Our target is a redoxin domain-containing protein from Bacteroidota. The site we are looking at spans helices, strands and loops, and it mixes charged side chains, mostly acidic, with nonpolar patches built around prolines.

Here is the target: MNTQQKAIPKSQAPALEVKLLNGDTWSLKKQNPDFFTMVIFYRGLHCPLFKKYLEKLNEIQGDLEFKGVNVIAISMDPEVRARKSKMDWNIENVNLGCEMDAETAAKWGLYLSESISPSETPLFSEPGLFLVKPDNELYYANVSSNPWGRPFLPSFVQLMDFLKSSNYPARGEVVQL

And here is the starting design, a 77-residue minibinder: MDVYVKQVIQALKELEGKSAEDVIRYLSFAYNNAVKYGKPTDPMVKKAIEAAKAGIEYAEKHGDAKKALELARKALQ

The binder's first helix lies mainly against target Glu114 and the stretch from Glu120 to Leu123. Its second helix meets the target around Pro78 and from Glu99 to Glu103. Every structure here is predicted, and every binding verdict is computed from those structures, not measured. We compare each mutant with the baseline, the best design so far.

## Mutant 1: Y37K

The predicted effect of Y37K on binding is severely detrimental. Binder Tyr37, in the second helix, rests against target Asp101 and Glu103, hydrogen bonding to Asp101 and to the Glu103 backbone. With lysine, the binder cannot be reliably placed on the target. A positive charge might seem suited to this acidic patch, but it apparently cannot replace the ring and hydroxyl. We keep tyrosine.

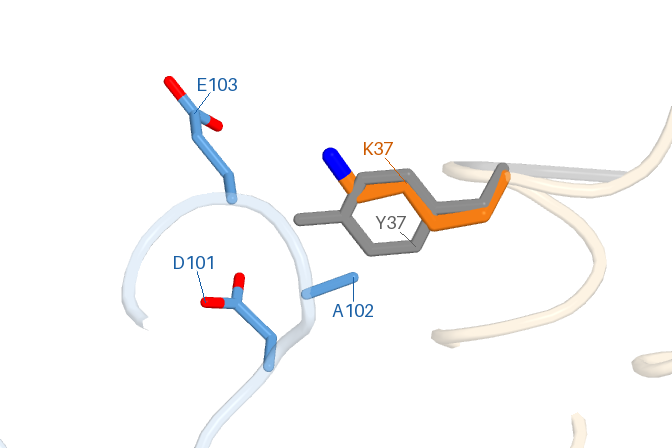
Y37K is overlaid on the baseline pose, with the old side chain gray, the new one orange, and target Asp101, Ala102 and Glu103 blue. Throughout, dashed lines are the polar contacts of just the one model drawn; the description keeps to bonds found in a majority of the models.

## Mutant 2: Q7F

Carrying Q7F, the binder is expected to bind much like the baseline. Gln7, in its first helix, touches target Pro122, and phenylalanine reaches Leu123 as well. The extra nonpolar contact brings no clear benefit, so glutamine stays.

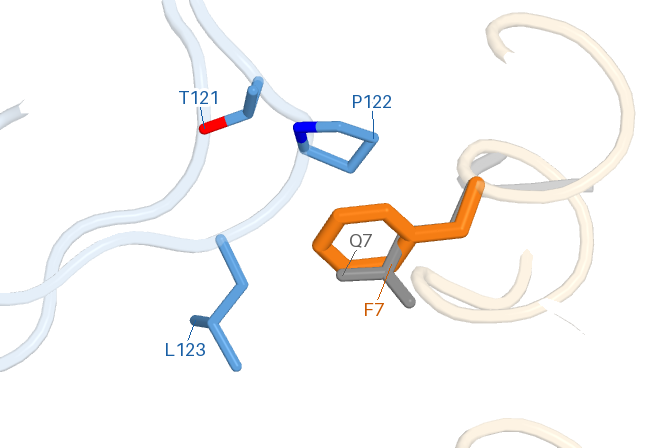
Q7F appears beside target Thr121, Pro122 and Leu123.

## Mutant 3: K6R and S28K

Together, K6R and S28K improve predicted binding. In the binder's first helix, Lys6 simply leans on target Pro122. Arginine keeps that contact and adds a salt bridge to Glu114 and a hydrogen bond to Ser115, plausibly because its broad guanidinium group can serve several partners. Binder position 28, in the second helix, makes no lasting target contact either way. Arginine is the likelier contributor, though it is not tested alone. Both edits enter the baseline.

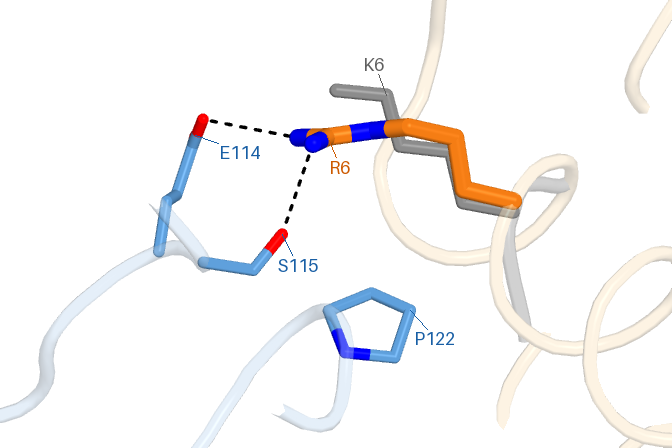
K6R is shown with target Glu114, Ser115 and Pro122.

## Mutant 4: R6K and V8F

The computed effect of R6K with V8F is strongly unfavorable. Back as lysine, binder position 6 loses target Glu114 and Ser115 and keeps only Pro122. Nearby position 8 stays out of the interface as either residue. Elsewhere, binder Gln10 gains contact with target Thr121, while binder Tyr37 loses target Ala102. This fits a useful role for arginine, but the bulky phenylalanine could also disturb the binder's own packing. We take neither edit.

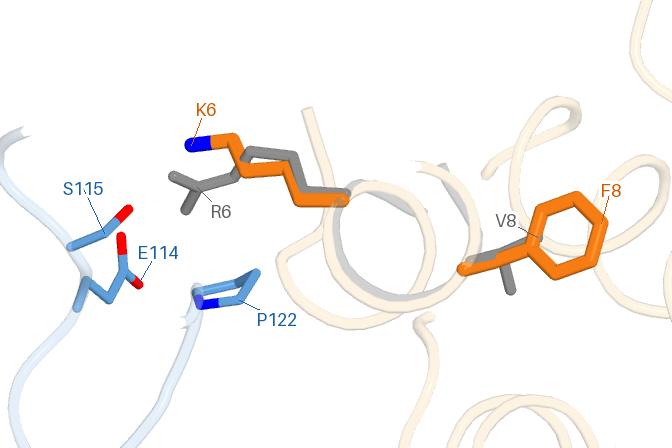
R6K and V8F are shown with target Glu114, Ser115 and Pro122.

## Mutant 5: A34L

With A34L, the binder is predicted to bind about as well as the baseline. Neither side chain at this second-helix position consistently reaches the target. Binder Gln10 again picks up target Thr121, without evident gain, and we keep alanine.

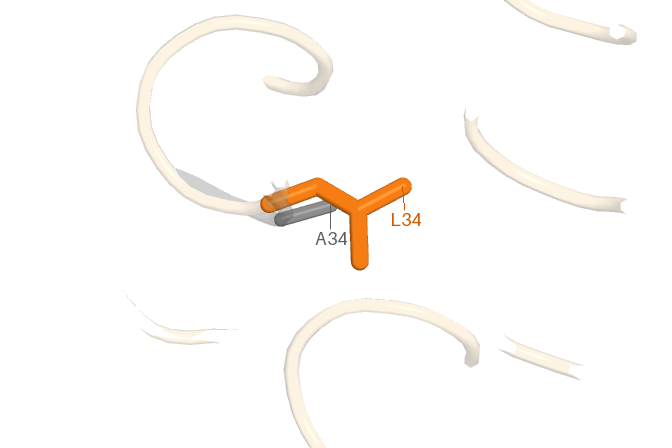
A34L is shown with no target residue near enough to draw.

## Mutant 6: R6Y and F29N

R6Y and F29N greatly weaken modelled binding. Tyrosine lacks the charge that binder Arg6 offers target Glu114, and asparagine lacks the ring that Phe29, in the binder's second helix, lays against target Pro78 and Glu99. No trustworthy arrangement of the complex emerges, and either loss could be responsible. The baseline stands.

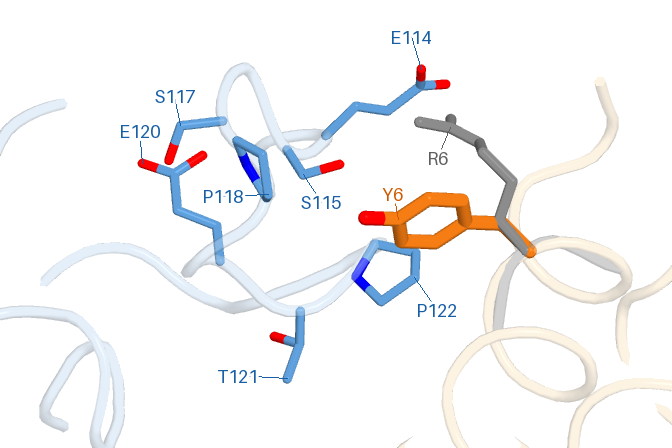
R6Y is overlaid on the baseline pose near target residues including Glu114, Ser115 and Pro122.

## Mutant 7: Q10R and K36Q

The effect of Q10R with K36Q is predicted to be very damaging. In the baseline, first-helix Gln10 hydrogen bonds to the backbone of target Glu120, and second-helix Lys36 forms salt bridges with target Asp101 and Glu103. A neutral glutamine cannot make those bridges, but the mutant has no dependable placement to inspect, and we cannot divide the blame. Both edits are dropped.

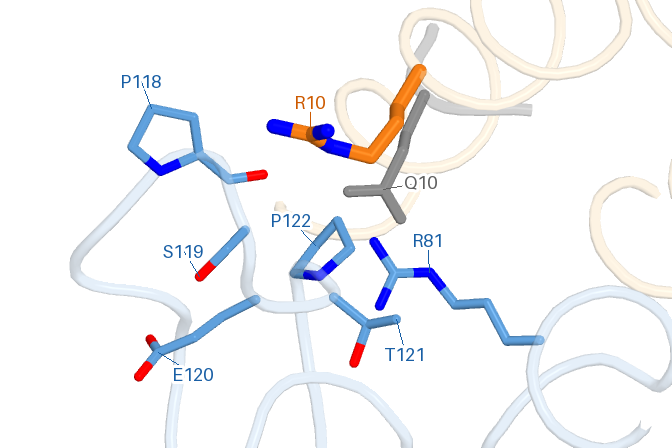
Q10R is overlaid on the baseline pose near target Arg81 and the loop from Pro118 to Pro122.

## Mutant 8: Q10F and F29G

Carrying Q10F and F29G, the binder is expected to bind far worse than the baseline. Phenylalanine's side chain cannot hydrogen bond to the target's Glu120 backbone. Glycine leaves nothing to cover target Pro78 and may also loosen the binder's helix. These are inferences, since the prediction does not settle on a complex. Neither edit is kept.

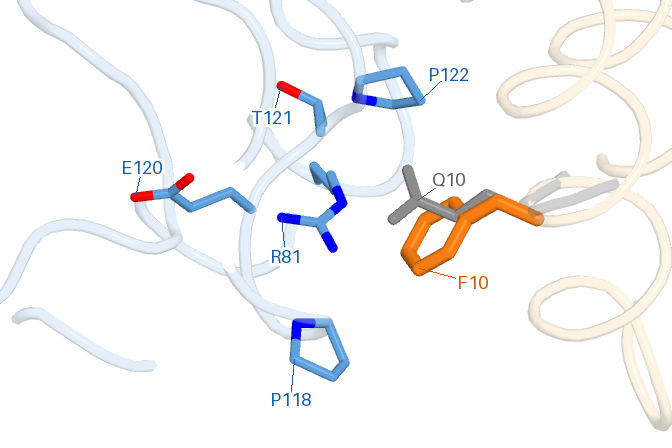
Q10F is overlaid on the baseline pose near target Arg81, Pro118, Glu120, Thr121 and Pro122.

## Mutant 9: Q10R

Q10R alone sharply weakens predicted binding. Again the binder finds no convincing position, so this edit is enough to do the damage without K36Q. Arginine can donate hydrogen bonds, but it may be too long to fit against the target's Glu120 backbone, or its charge may be unwelcome near target Arg81. Binder Gln10 stays.

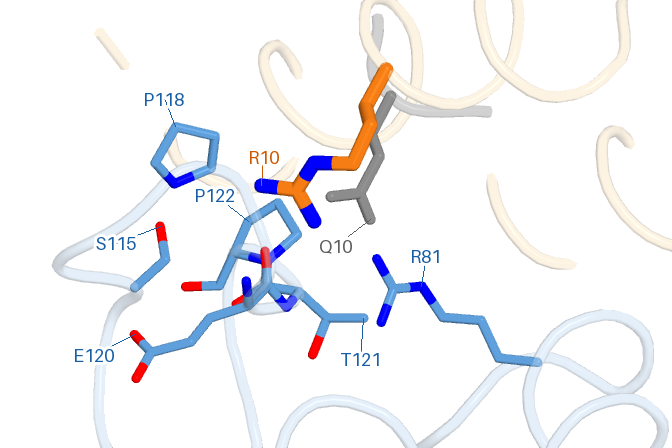
Q10R is overlaid on the baseline pose among target residues including Arg81, Ser115 and Glu120.

## Mutant 10: V3F and F29W

The modelled effect of V3F with F29W is detrimental. Both larger side chains keep their predecessors' target partners: Glu114, Pro122 and Leu123 for first-helix position 3, and Pro78 and Glu99 for position 29. But binder Tyr4 loses target Leu123, and binder Tyr37 loses target Ala102 and its hydrogen bond to the Glu103 backbone. Perhaps the added bulk shifts how the helices sit. We stay with the baseline.

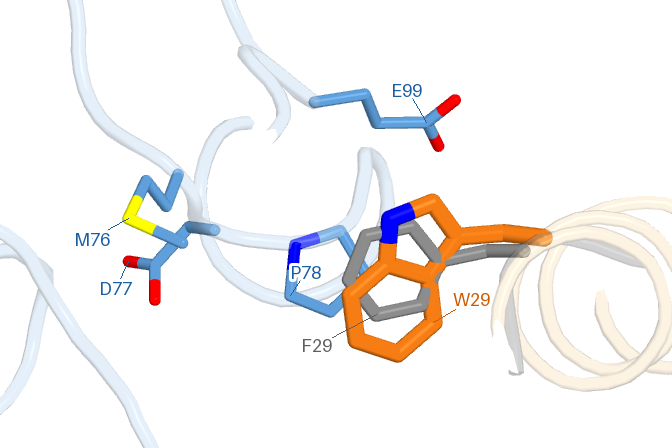
F29W appears beside target Met76, Asp77, Pro78 and Glu99.

## Mutant 11: K18L

With K18L, the binder is predicted to bind better than the baseline. Lys18, in the loop between the binder's first two helices, has no stable partner on the target. Leucine settles against target Val80, and binder Gln10 gains target Thr121. That Thr121 contact also appears with A34L, to no benefit, so the nonpolar pairing of leucine and valine is the more likely explanation. K18L joins the baseline.

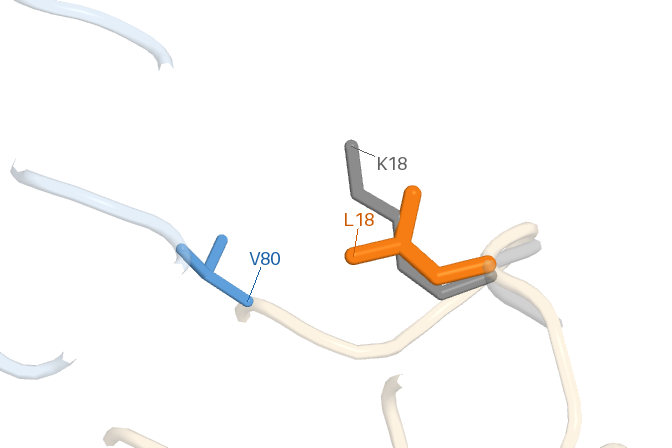
K18L is shown with target Val80.

## Mutant 12: E14Q and F29N

E14Q and F29N weaken computed binding drastically. Glu14, in the binder's first helix, lies against target Arg81 and forms a salt bridge with it. Glutamine keeps roughly the shape but loses the charge, while F29N again removes the ring from target Pro78. The resulting complex is too uncertain to read, and we keep neither edit.

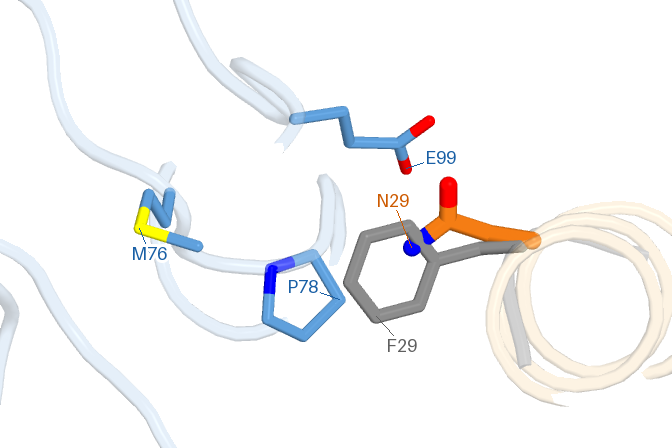
F29N is overlaid on the baseline pose near target Met76, Pro78 and Glu99.

## Mutant 13: V3I and R25D

The predicted effect of V3I with R25D is roughly neutral. Isoleucine keeps valine's contacts with target Glu114, Pro122 and Leu123. In the binder's second helix, Arg25 bridges to target Glu79 but sits near the like-charged target Arg83. Aspartate gives up both, and puts its own negative charge near Glu79. These mixed surroundings may explain why a charge reversal is tolerated. The baseline is unchanged.

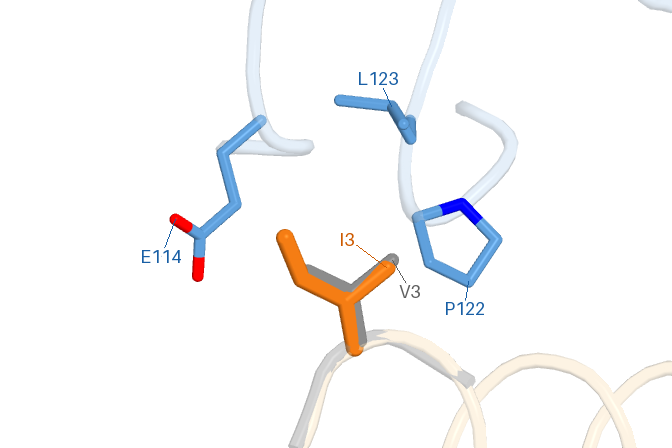
V3I appears beside target Glu114, Pro122 and Leu123.

## Mutant 14: Q7L

Carrying Q7L, the binder is expected to bind about like the baseline. Binder Gln7 now only grazes target Pro122. Leucine makes fuller contact, but binder Tyr4 loses target Leu123. As with phenylalanine, a nonpolar side chain here offers no clear advantage, so glutamine remains.

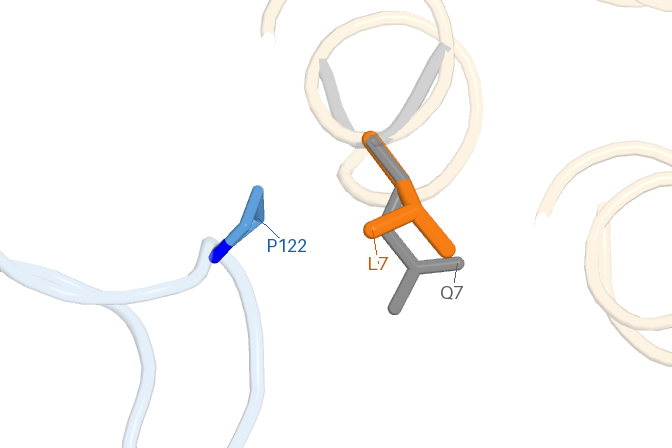
Q7L is shown with target Pro122.

## Mutant 15: E14K and F29Y

E14K and F29Y severely weaken predicted binding. Lysine puts a positive charge where binder Glu14 pairs with target Arg81, and tyrosine adds a hydroxyl to the ring facing target Pro78 and Glu99. Repulsion is a tempting explanation, but there is no reliable complex to examine and neither edit is tested alone. Both are set aside.

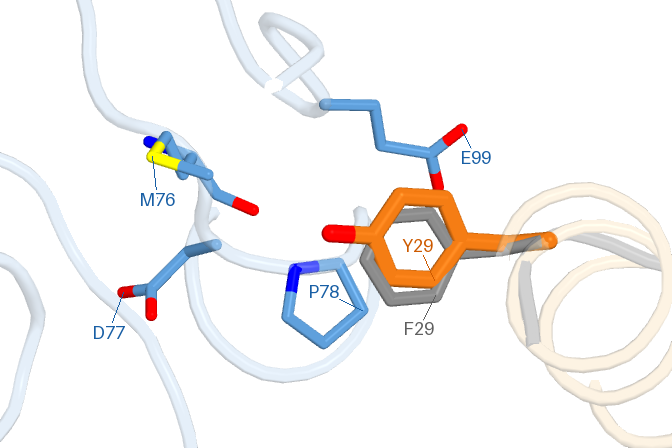
F29Y is overlaid on the baseline pose near target Met76, Asp77, Pro78 and Glu99.

## What this target wants

The best design overall is mutant 11, which carries K6R, S28K and K18L and is predicted to bind far better than the start.

Here is its sequence: MDVYVRQVIQALKELEGLSAEDVIRYLKFAYNNAVKYGKPTDPMVKKAIEAAKAGIEYAEKHGDAKKALELARKALQ

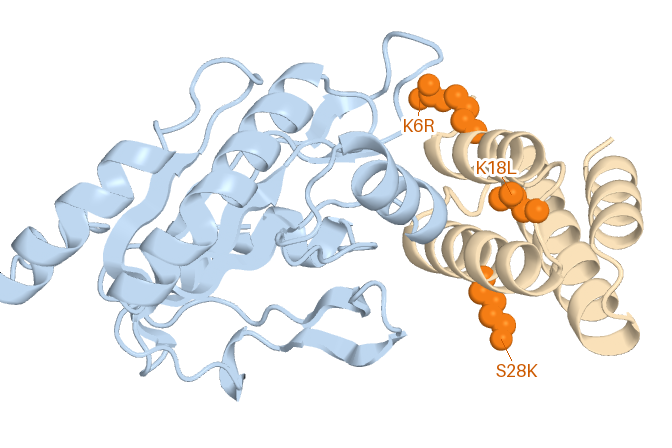
The final complex has the target in pale blue and the binder in pale orange, with side chains that differ from the start as orange spheres.

So what do the predictions favor? On the binder's first helix, they favor well-matched polar side chains: Arg6 for target Glu114 and Ser115, Gln10 for the target's Glu120 backbone, and acidic Glu14 for target Arg81. Beside them, binder Val3 and Tyr4 cover target Leu123. In the binder's loop, they favor nonpolar Leu18 against target Val80. On the second helix, aromatic Tyr26 and Phe29 cover the target's Pro78 patch, while positive Lys36 and hydrogen-bonding Tyr37 engage target Asp101 and Glu103.

The evidence is cleanest for binder positions 10, 18 and 37, where single edits change the outcome. The rest comes from paired edits or modelled contacts alone. Binder positions 7, 25 and 34 appear tolerant of the edits tried. The predictions argue against lysine at 37 and arginine at 10 and, less certainly, against losing the acid at 14, adding bulk at 3 or 8, or replacing Phe29, which fares worse in every pairing tried.